Scientist: A lone tryptophan sits in a helix of our target, the HTH-type transcriptional regulator AdhR. The binder is a nanobody, numbered straight along its chain.

Target: MTTLSPAAAADRTGVSIDTLRYYEREGLIGPIRRSPGGRREYTEDDIFWIGLVTCFREAGLGIADLREFVAILRAEHSARDRVAFLRERRAALEHRVAALHRAMEVLDDKISYYGAGS

Starting nanobody: AVQLQASGGGFVQPGGSLRLSCAASGFTLGFSSMGWFRQAPGKEREFVSSIYTFMDMTNYADSVKGRFTISRDNSKNTVYLQMNSLRAEDTATYYCAKMEFIGFGTSKTYWGQGTQVTVSS

The two are predicted to dock like this:
């Protein structure tokens, strides 16, 4: 079993078929192979990359960041260039995590305050 | 360097169980595509199971679905294959593999040494 239908790929990756087409349209995956009948056939390489793109989107990377990430991984950049890019993106994610943590602290304080004053 | 050490093979009766282990070194499992393949004498090597560790996405060949379970333990840098309800046709040399998907049709596979599984009455 070397290829999956769009429905099977969507089920396997946890995203909609529309999302799979969006990823291909935006150049984040693919181009996706077509059967003689014209249906999309997703390979295991495609499934891996769909999962990776989805993981980063859930972490808050926007489409422009994802395009740059994919471009760096596809191009024959030096290992140093790839590491530098990844460190920069990781630092940006650390900043977002810190901001979310501060927001959660505020919510905890409010929950405590209003729970005590009922 | 990437090294994969498969173990846990042996002789087992039909209906029995075995657990294969693949100890990895030279990389960490946290962001990997790992798999099990098998090869019976006179046959081509065939896919058995895979796991993409960053999302715990698993896949199984139809012939083993429901009987085999792939899992991982990142603290031990090890991937496992739990094989239940074994049949004579499961007899093969089992290989652990690391599949490095570089993107868009470019990949590299690192193979471990095989471990023999023999299912016979």
């Amino acid at each position: 079993m070397t290829t999956l239908s769009p429905a099977a790929a969507a089920d396997r990756t946890g995203v909609s078929i529309d999302t799979l087409r969006y990823y291909e349209r935006e150049g984040l995956i693919g181009p996706i192979r077509r059967s003689p009948g014209g249906r999309r056939e997703y390979t295991e390489d495609d499934i891996f990359w769909i999962g990776l793109v989805t993981c980063f989107r859930e972490a808050g990377l926007g489409i422009a960041d994802l395009r740059e990430f994919v471009a760096i991984l596809r191009a024959e950049h030096s290992a140093r260039d790839r590491v530098a890019f990844l460190r920069e993106r990781r630092a940006a994610l650390e900043h977002r995590v810190a901001a979310l943590h501060r927001a959660m602290e505020v919510l905890d304080d409010k929950i405590s305050y209003y729970g005590a004053g009922s | 360097a990437v090294q994969l050490q498969a173990s846990g093979g042996g002789f087992v009766q039909p209906g029995g169980s075995l657990r294969l282990s693949c100890a990895a070194s030279g990389f960490t499992l946290g962001f990997s595509s790992m798999g099990w393949f098998r090869q019976a004498p006179g046959k081509e090597r065939e896919f058995v199971s895979s796991i993409y560790t960053f999302m715990d996405m698993t896949n199984y060949a139809d012939s083993v679905k429901g009987r085999f379970t792939i899992s991982r333990d990142n603290s031990k840098n090890t991937v496992y294959l739990q094989m239940n309800s074994l049949r004579a046709e499961d007899t093969a040399t089992y290989y652990c593999a690391k599949m490095e998907f570089i993107g868009f049709g470019t990949s590299k596979t690192y193979w471990g040494q095989g471990t023999q599984v023999t299912v016979s009455s």

Colleague: That tryptophan is the target's Trp49. Every structure and outcome here is computed, not measured. The starting nanobody has no reliable placement on AdhR.

Scientist: If I skip Tyr52→Ile with Phe104→Pro, do I miss a better predicted binder?

Colleague: Yes, predicted binding improves, and this becomes the working design. Ile52 in CDR2 rests on the target's Ile47 and Phe48, and Pro104 in CDR3 meets its Arg74. Compact nonpolar side chains may fit better than the aromatic rings, though neither substitution can take sole credit.

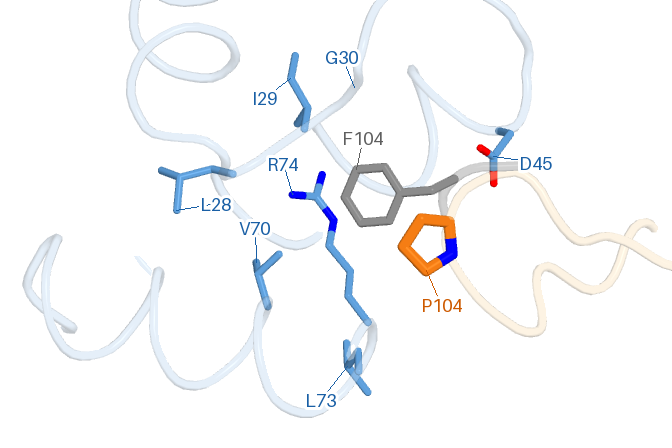
Phe104→Pro near the target's Val70, Leu73 and Arg74, with the old side chain gray, the new orange and target residues blue. These views use one predicted model apiece and draw its polar contacts as dashes; the discussion ignores those that don't recur across predictions.

Scientist: Is Ile52→Leu with Lys108→Tyr expected to stick better?

Colleague: No, it is predicted to be far worse. Ile52 lies against the target's Ile47 and Phe48, while Lys108 has no consistent partner, and the variant cannot be placed reliably. Leucine's different branching may matter, but so may the tyrosine.

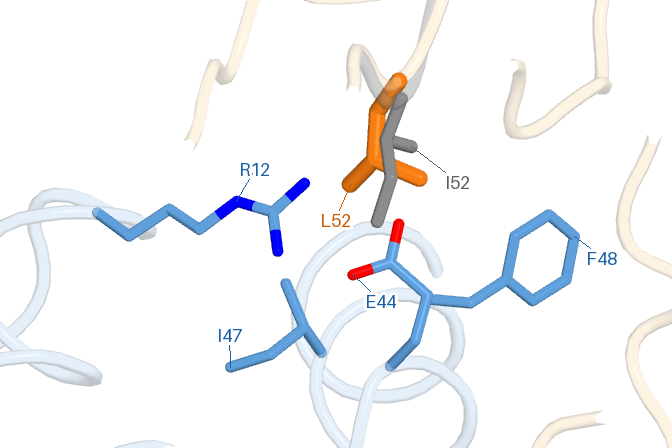
Ile52→Leu, overlaid on the earlier pose, beside the target's Ile47 and Phe48.

Scientist: What does Met57→Glu with Gly103→Met do to predicted affinity?

Colleague: It reduces it sharply, leaving no dependable pose. Met57 lies across the target's Arg12, Thr13, Ile47 and Gly51, a partly nonpolar patch that may resist a buried charge. Gly103 only grazes the target's Asp45 and Trp49.

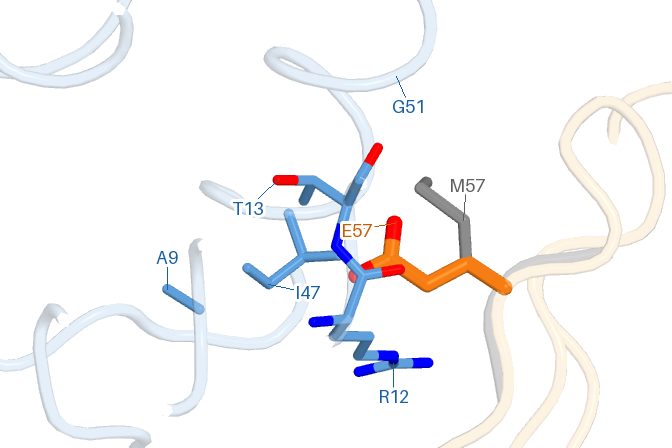
Met57→Glu, overlaid on the earlier pose, near the target's Arg12, Thr13 and Ile47.

Scientist: Does Met55→Tyr with Thr58→Arg enhance computed affinity over the working design?

Colleague: No, it diminishes it. Met55 touches the target's Gly51 and Cys55; tyrosine instead reaches Arg12 and Thr13 and hydrogen-bonds to the backbone of Ile47 and Gly51. However, binder positions 57 and 58 lose their backbone hydrogen bonds to Arg12, and the binder's Phe54 leaves the target's Phe48 and Leu52. Those losses seem to outweigh the gains.

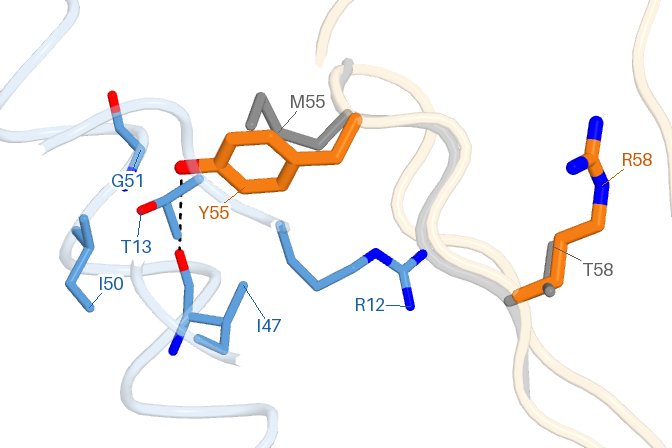
Met55→Tyr and Thr58→Arg near the target's Arg12, Ile47 and Gly51, with the old binder overlaid on the new pose.

Scientist: Would dropping Phe54→Ile with Phe101→Arg mean missing an improvement?

Colleague: No, predicted binding is about the same, so the working design stays. Arg101 adds salt bridges to the target's Glu44 and Asp45, which phenylalanine simply leans on. Ile54 keeps the target's Leu52 but trades Phe48 and Gly51 for Cys55, and the binder's Met57 loses its backbone hydrogen bond. The changes may cancel.

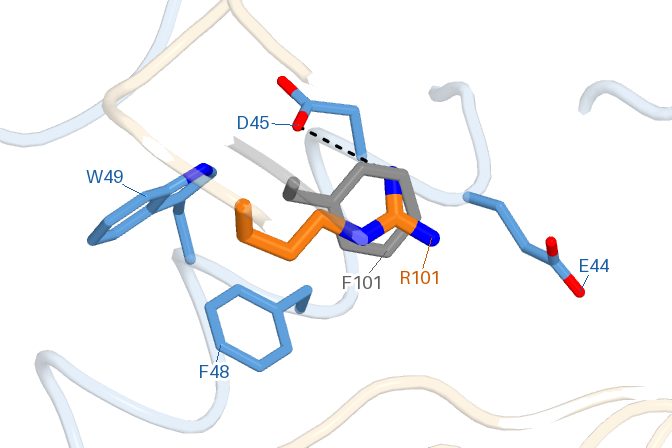
Phe101→Arg among the target's Glu44, Asp45, Phe48 and Trp49.

Scientist: Does Ser50→His with Met57→Gln tighten the modelled grip?

Colleague: No, it weakens it, and the placement becomes uncertain. Ser50 hydrogen-bonds to the target's Arg12 and Glu44, where histidine may be too bulky. Glutamine also brings a polar tip where Met57 covers the target's Ile47.

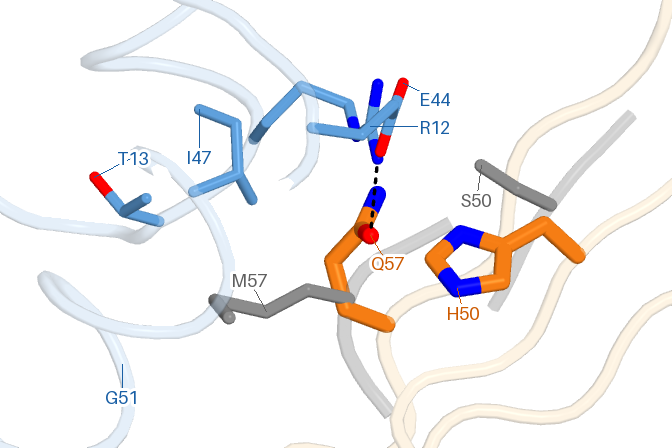
Ser50→His and Met57→Gln near the target's Arg12, Glu44 and Ile47.

Scientist: How does predicted affinity respond to Thr58→Ile with Met99→Gly?

Colleague: It falls steeply, with no credible pose. Thr58 holds the target's Arg12 through its backbone, which isoleucine could also do, and Met99 has no lasting contact. The contacts don't explain this result.

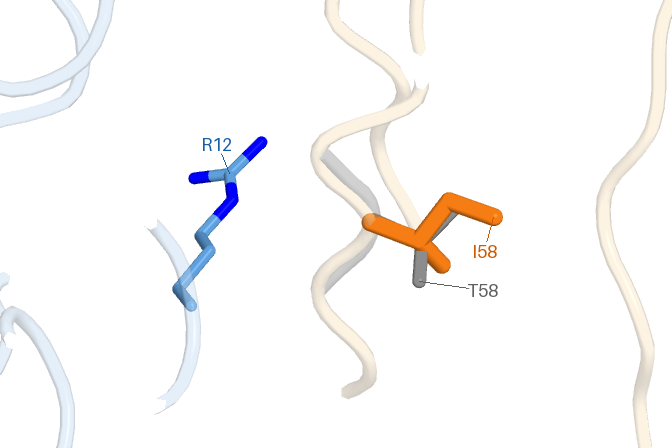
Thr58→Ile, overlaid on the earlier pose, beside the target's Arg12.

Scientist: Is computed affinity enhanced by Ser50→Asp with Ile52→Val?

Colleague: No, it is diminished, and the pose is unresolved. Aspartate puts a negative charge where serine bonds to the target's Glu44, which may repel it. Valine offers less surface than isoleucine to the target's Ile47 and Phe48.

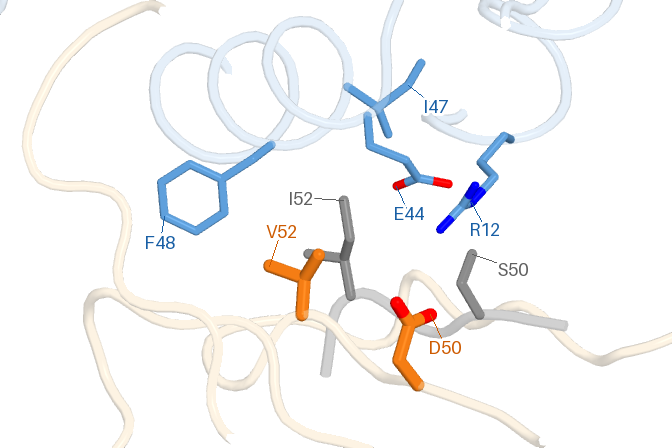
Ser50→Asp and Ile52→Val near the target's Arg12, Glu44, Ile47 and Phe48.

Scientist: If I skip Phe31→Leu with Gly103→Tyr, do I miss a better predicted binder?

Colleague: Yes, predicted binding improves, and both join the working design. Where glycine skims the target's Asp45 and Trp49, Tyr103 reaches its Leu73 and Arg74. In CDR1, Phe31 contacts the target's Phe48 and Leu52, whereas leucine only brushes Phe48. The tyrosine's added surface plausibly helps, but its effect isn't isolated.

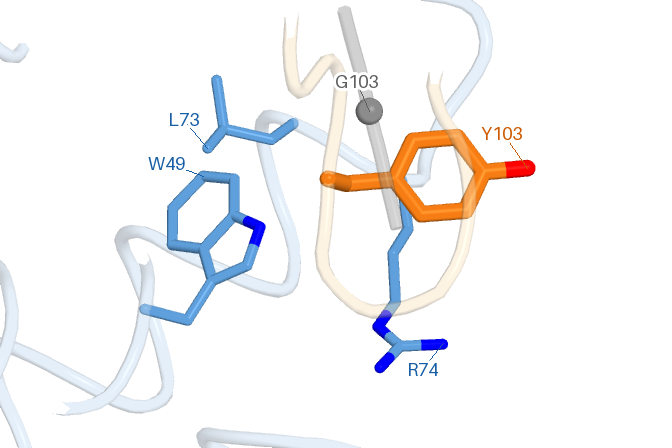
Gly103→Tyr near the target's Trp49, Leu73 and Arg74.

Scientist: Is Ile52→Tyr with Tyr103→Leu expected to hold on better?

Colleague: No, it is predicted to be much worse, with no trustworthy placement. It restores the starting tyrosine where isoleucine fits against the target's Glu44, Ile47 and Phe48, perhaps crowding them. It also removes the ring lying on the target's Leu73 and Arg74.

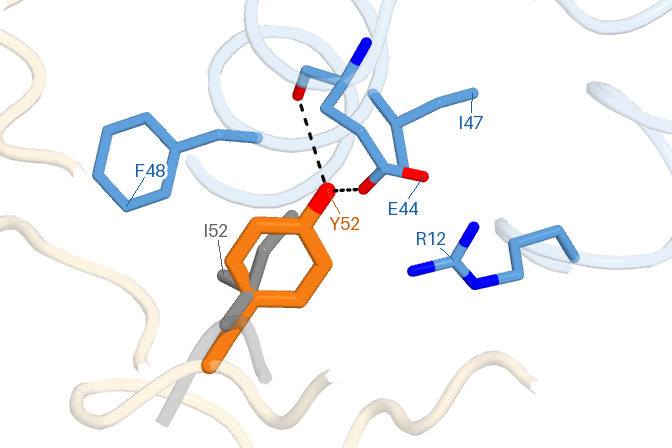
Ile52→Tyr beside the target's Glu44, Ile47 and Phe48.

Scientist: What does Thr58→Gln with Gly105→Lys do to modelled affinity?

Colleague: It lowers it greatly, and no clear pose emerges. Both original residues make backbone hydrogen bonds, Thr58 to the target's Arg12 and Gly105 to its Asp45. Lysine looks attractive near an acid, but glycine may permit a loop shape that lysine disfavors.

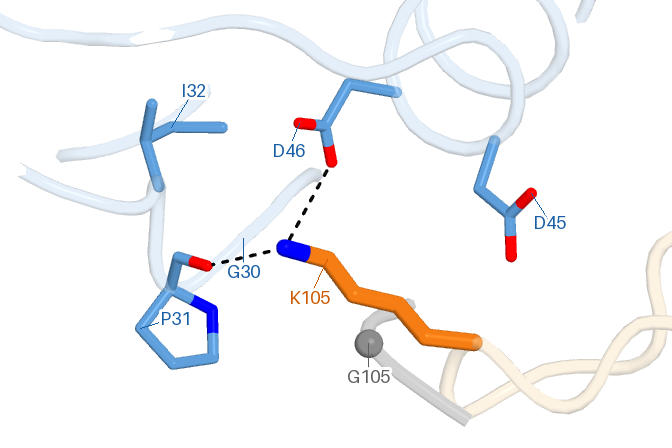
Gly105→Lys near the target's Gly30, Asp45 and Asp46.

Scientist: Does the design with Phe101→Tyr and Tyr103→Val show higher computed affinity?

Colleague: No, lower. Tyr101 keeps the target's Asp45, Phe48 and Trp49 but loses Glu44, while Val103 keeps the target's Leu73 but loses Arg74. Thinner packing in CDR3 is a likely cause.

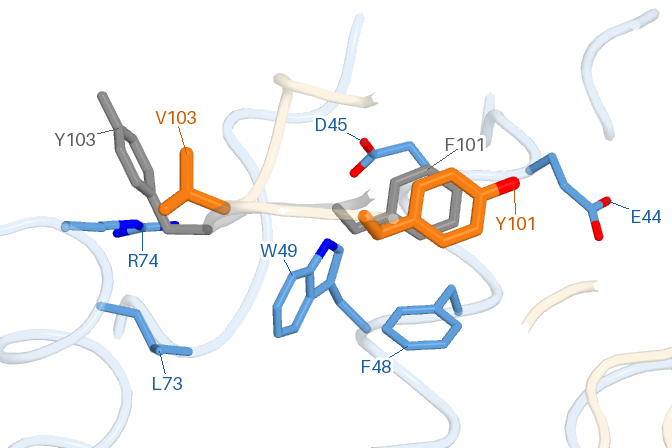
Phe101→Tyr and Tyr103→Val with the target's Glu44, Phe48, Trp49, Leu73 and Arg74.

Scientist: Would leaving out Ser50→Asp with Pro104→Leu cost me an improvement?

Colleague: No, predicted binding declines severely, without a convincing pose. Aspartate again replaces the serine that bonds to the target's Glu44. Pro104 now nestles against the target's Ile29, Trp49 and Val70, and its rigid ring may brace the loop as leucine cannot.

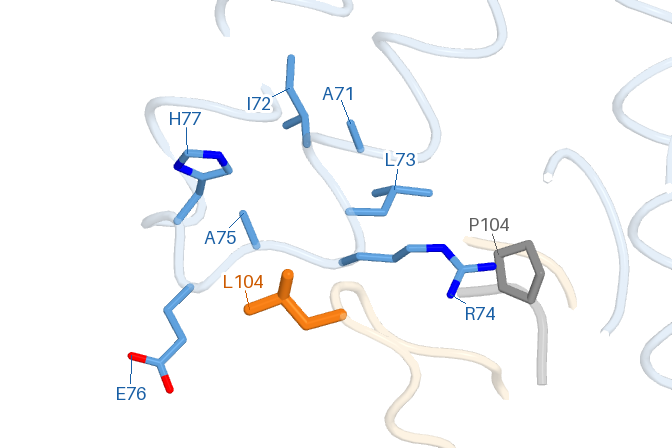
Pro104→Leu, overlaid on the earlier pose, near the target's Leu73 and Arg74.

Scientist: Does Ile102→Glu with Pro104→Ile make the modelled binder stick better?

Colleague: No, far worse, and its position becomes doubtful. Ile102 lightly touches the target's Trp49 and Leu73, probably poor company for a charge. Losing proline again accompanies a large decline, though each time alongside another substitution.

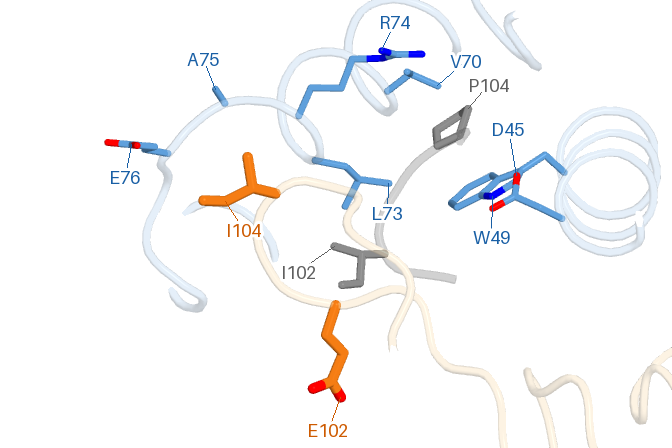
Ile102→Glu and Pro104→Ile, overlaid on the earlier pose, near the target's Trp49, Val70 and Leu73.

Scientist: What happens to predicted affinity with Ile52→Ser and Ile102→Phe?

Colleague: It drops heavily, with no settled placement. Small, polar serine probably cannot replace isoleucine against the target's Ile47 and Phe48. Ile102 makes only glancing contact, so the phenylalanine's share is unclear.

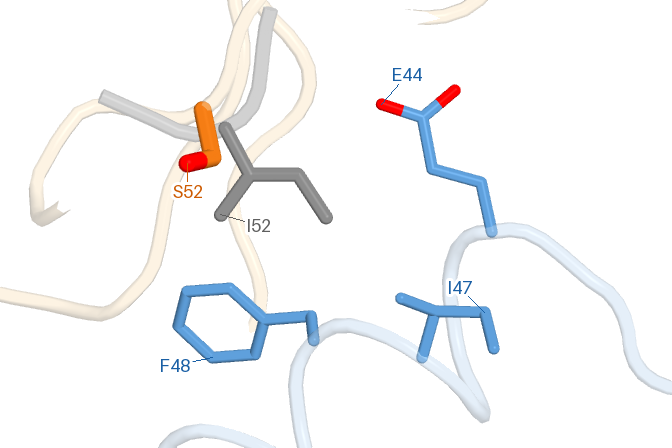
Ile52→Ser, overlaid on the earlier pose, beside the target's Glu44, Ile47 and Phe48.

Scientist: Does Thr53→Ile with Met99→Arg enhance computed affinity?

Colleague: Yes, greatly, and both enter the working design. Met99 has no regular partner, but Arg99 forms a salt bridge with the target's Glu44. The binder's framework Phe47 also gains contact with the target's Met1. Charge pairing is the likeliest explanation, although position 53, with no persistent contact before or after, could help indirectly.

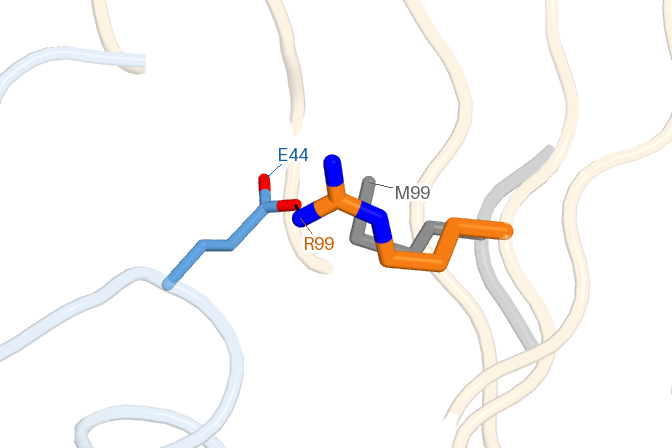
Met99→Arg beside the target's Glu44.

Scientist: If I set aside Ile52→Arg with Phe101→Asn, do I miss a better predicted binder?

Colleague: No, predicted binding is far weaker, and the pose is unreliable. Ile52 and Phe101 together cover the target's Glu44, Asp45, Ile47, Phe48 and Trp49. Despite the acids, much of that surface is hydrophobic, and two polar replacements probably cover it poorly.

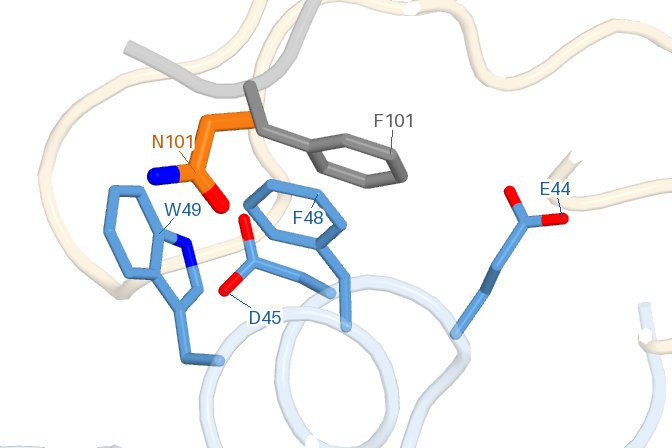
Phe101→Asn, overlaid on the earlier pose, among the target's Glu44, Asp45, Phe48 and Trp49.

Scientist: Is Leu31→Trp with Ser33→Lys expected to bind more tightly?

Colleague: No, predicted binding worsens. Position 31 shifts from the target's Phe48 to its Leu52, and Lys33 replaces serine's hydrogen bond to the target's Glu44 with a salt bridge. But the binder's Arg99 switches to the target's Asp45, the binder's Phe101 loses Glu44, and its Gly105 bonds to the target's Gly30 instead of Asp45. The lysine may be competing for an acid that is already paired.

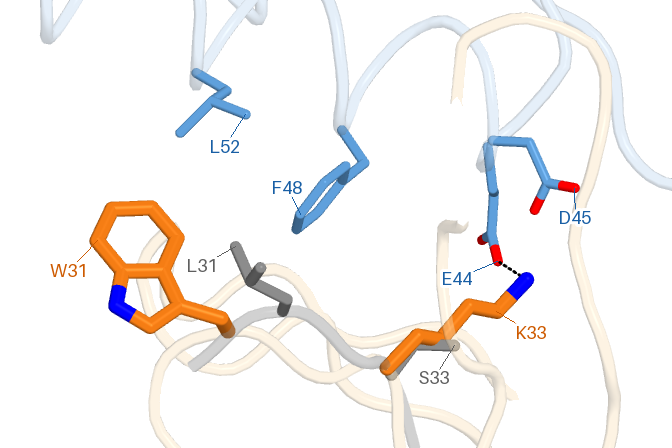
Leu31→Trp and Ser33→Lys near the target's Glu44, Asp45, Phe48 and Leu52.

Scientist: Which design comes out best overall?

Colleague: The one carrying Phe31→Leu, Tyr52→Ile, Thr53→Ile, Met99→Arg, Gly103→Tyr and Phe104→Pro. It is predicted to bind far better than the start, with moderate confidence in its interface.

Final nanobody: AVQLQASGGGFVQPGGSLRLSCAASGFTLGLSSMGWFRQAPGKEREFVSSIIIFMDMTNYADSVKGRFTISRDNSKNTVYLQMNSLRAEDTATYYCAKREFIYPGTSKTYWGQGTQVTVSS

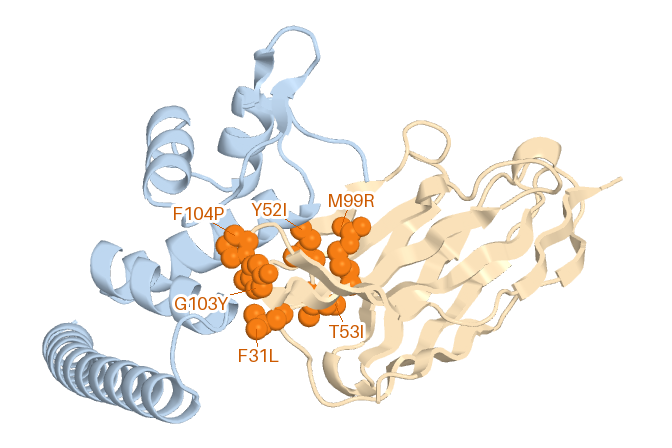
The final complex, with the target pale blue, the binder pale orange and side chains that differ from the start as orange spheres.

Scientist: So what does this target want from a binder?

Colleague: The predictions favor nonpolar cover over the target's Ile47, Phe48, Trp49 and Gly51, supplied by the binder's Ile52, Phe54, Met55, Met57 and Phe101. Arginine at 101 appears tolerable, at least alongside Ile54. Around the target's Glu44, they favor an arginine at binder position 99 and small hydrogen-bonding serines at 33 and 50. A ring at 103 reaches the target's Leu73 and Arg74, with a compact proline following at 104.

They also favor preserving the backbone hydrogen bonds from the binder's Thr58 and Gly105 to the target's Arg12 and Asp45. Since substitutions come in pairs, individual blame is tentative, but the predictions argue against replacing Ile52 or Pro104, putting an acid at 50 or a polar side chain at 57, and adding a rival positive charge at 33.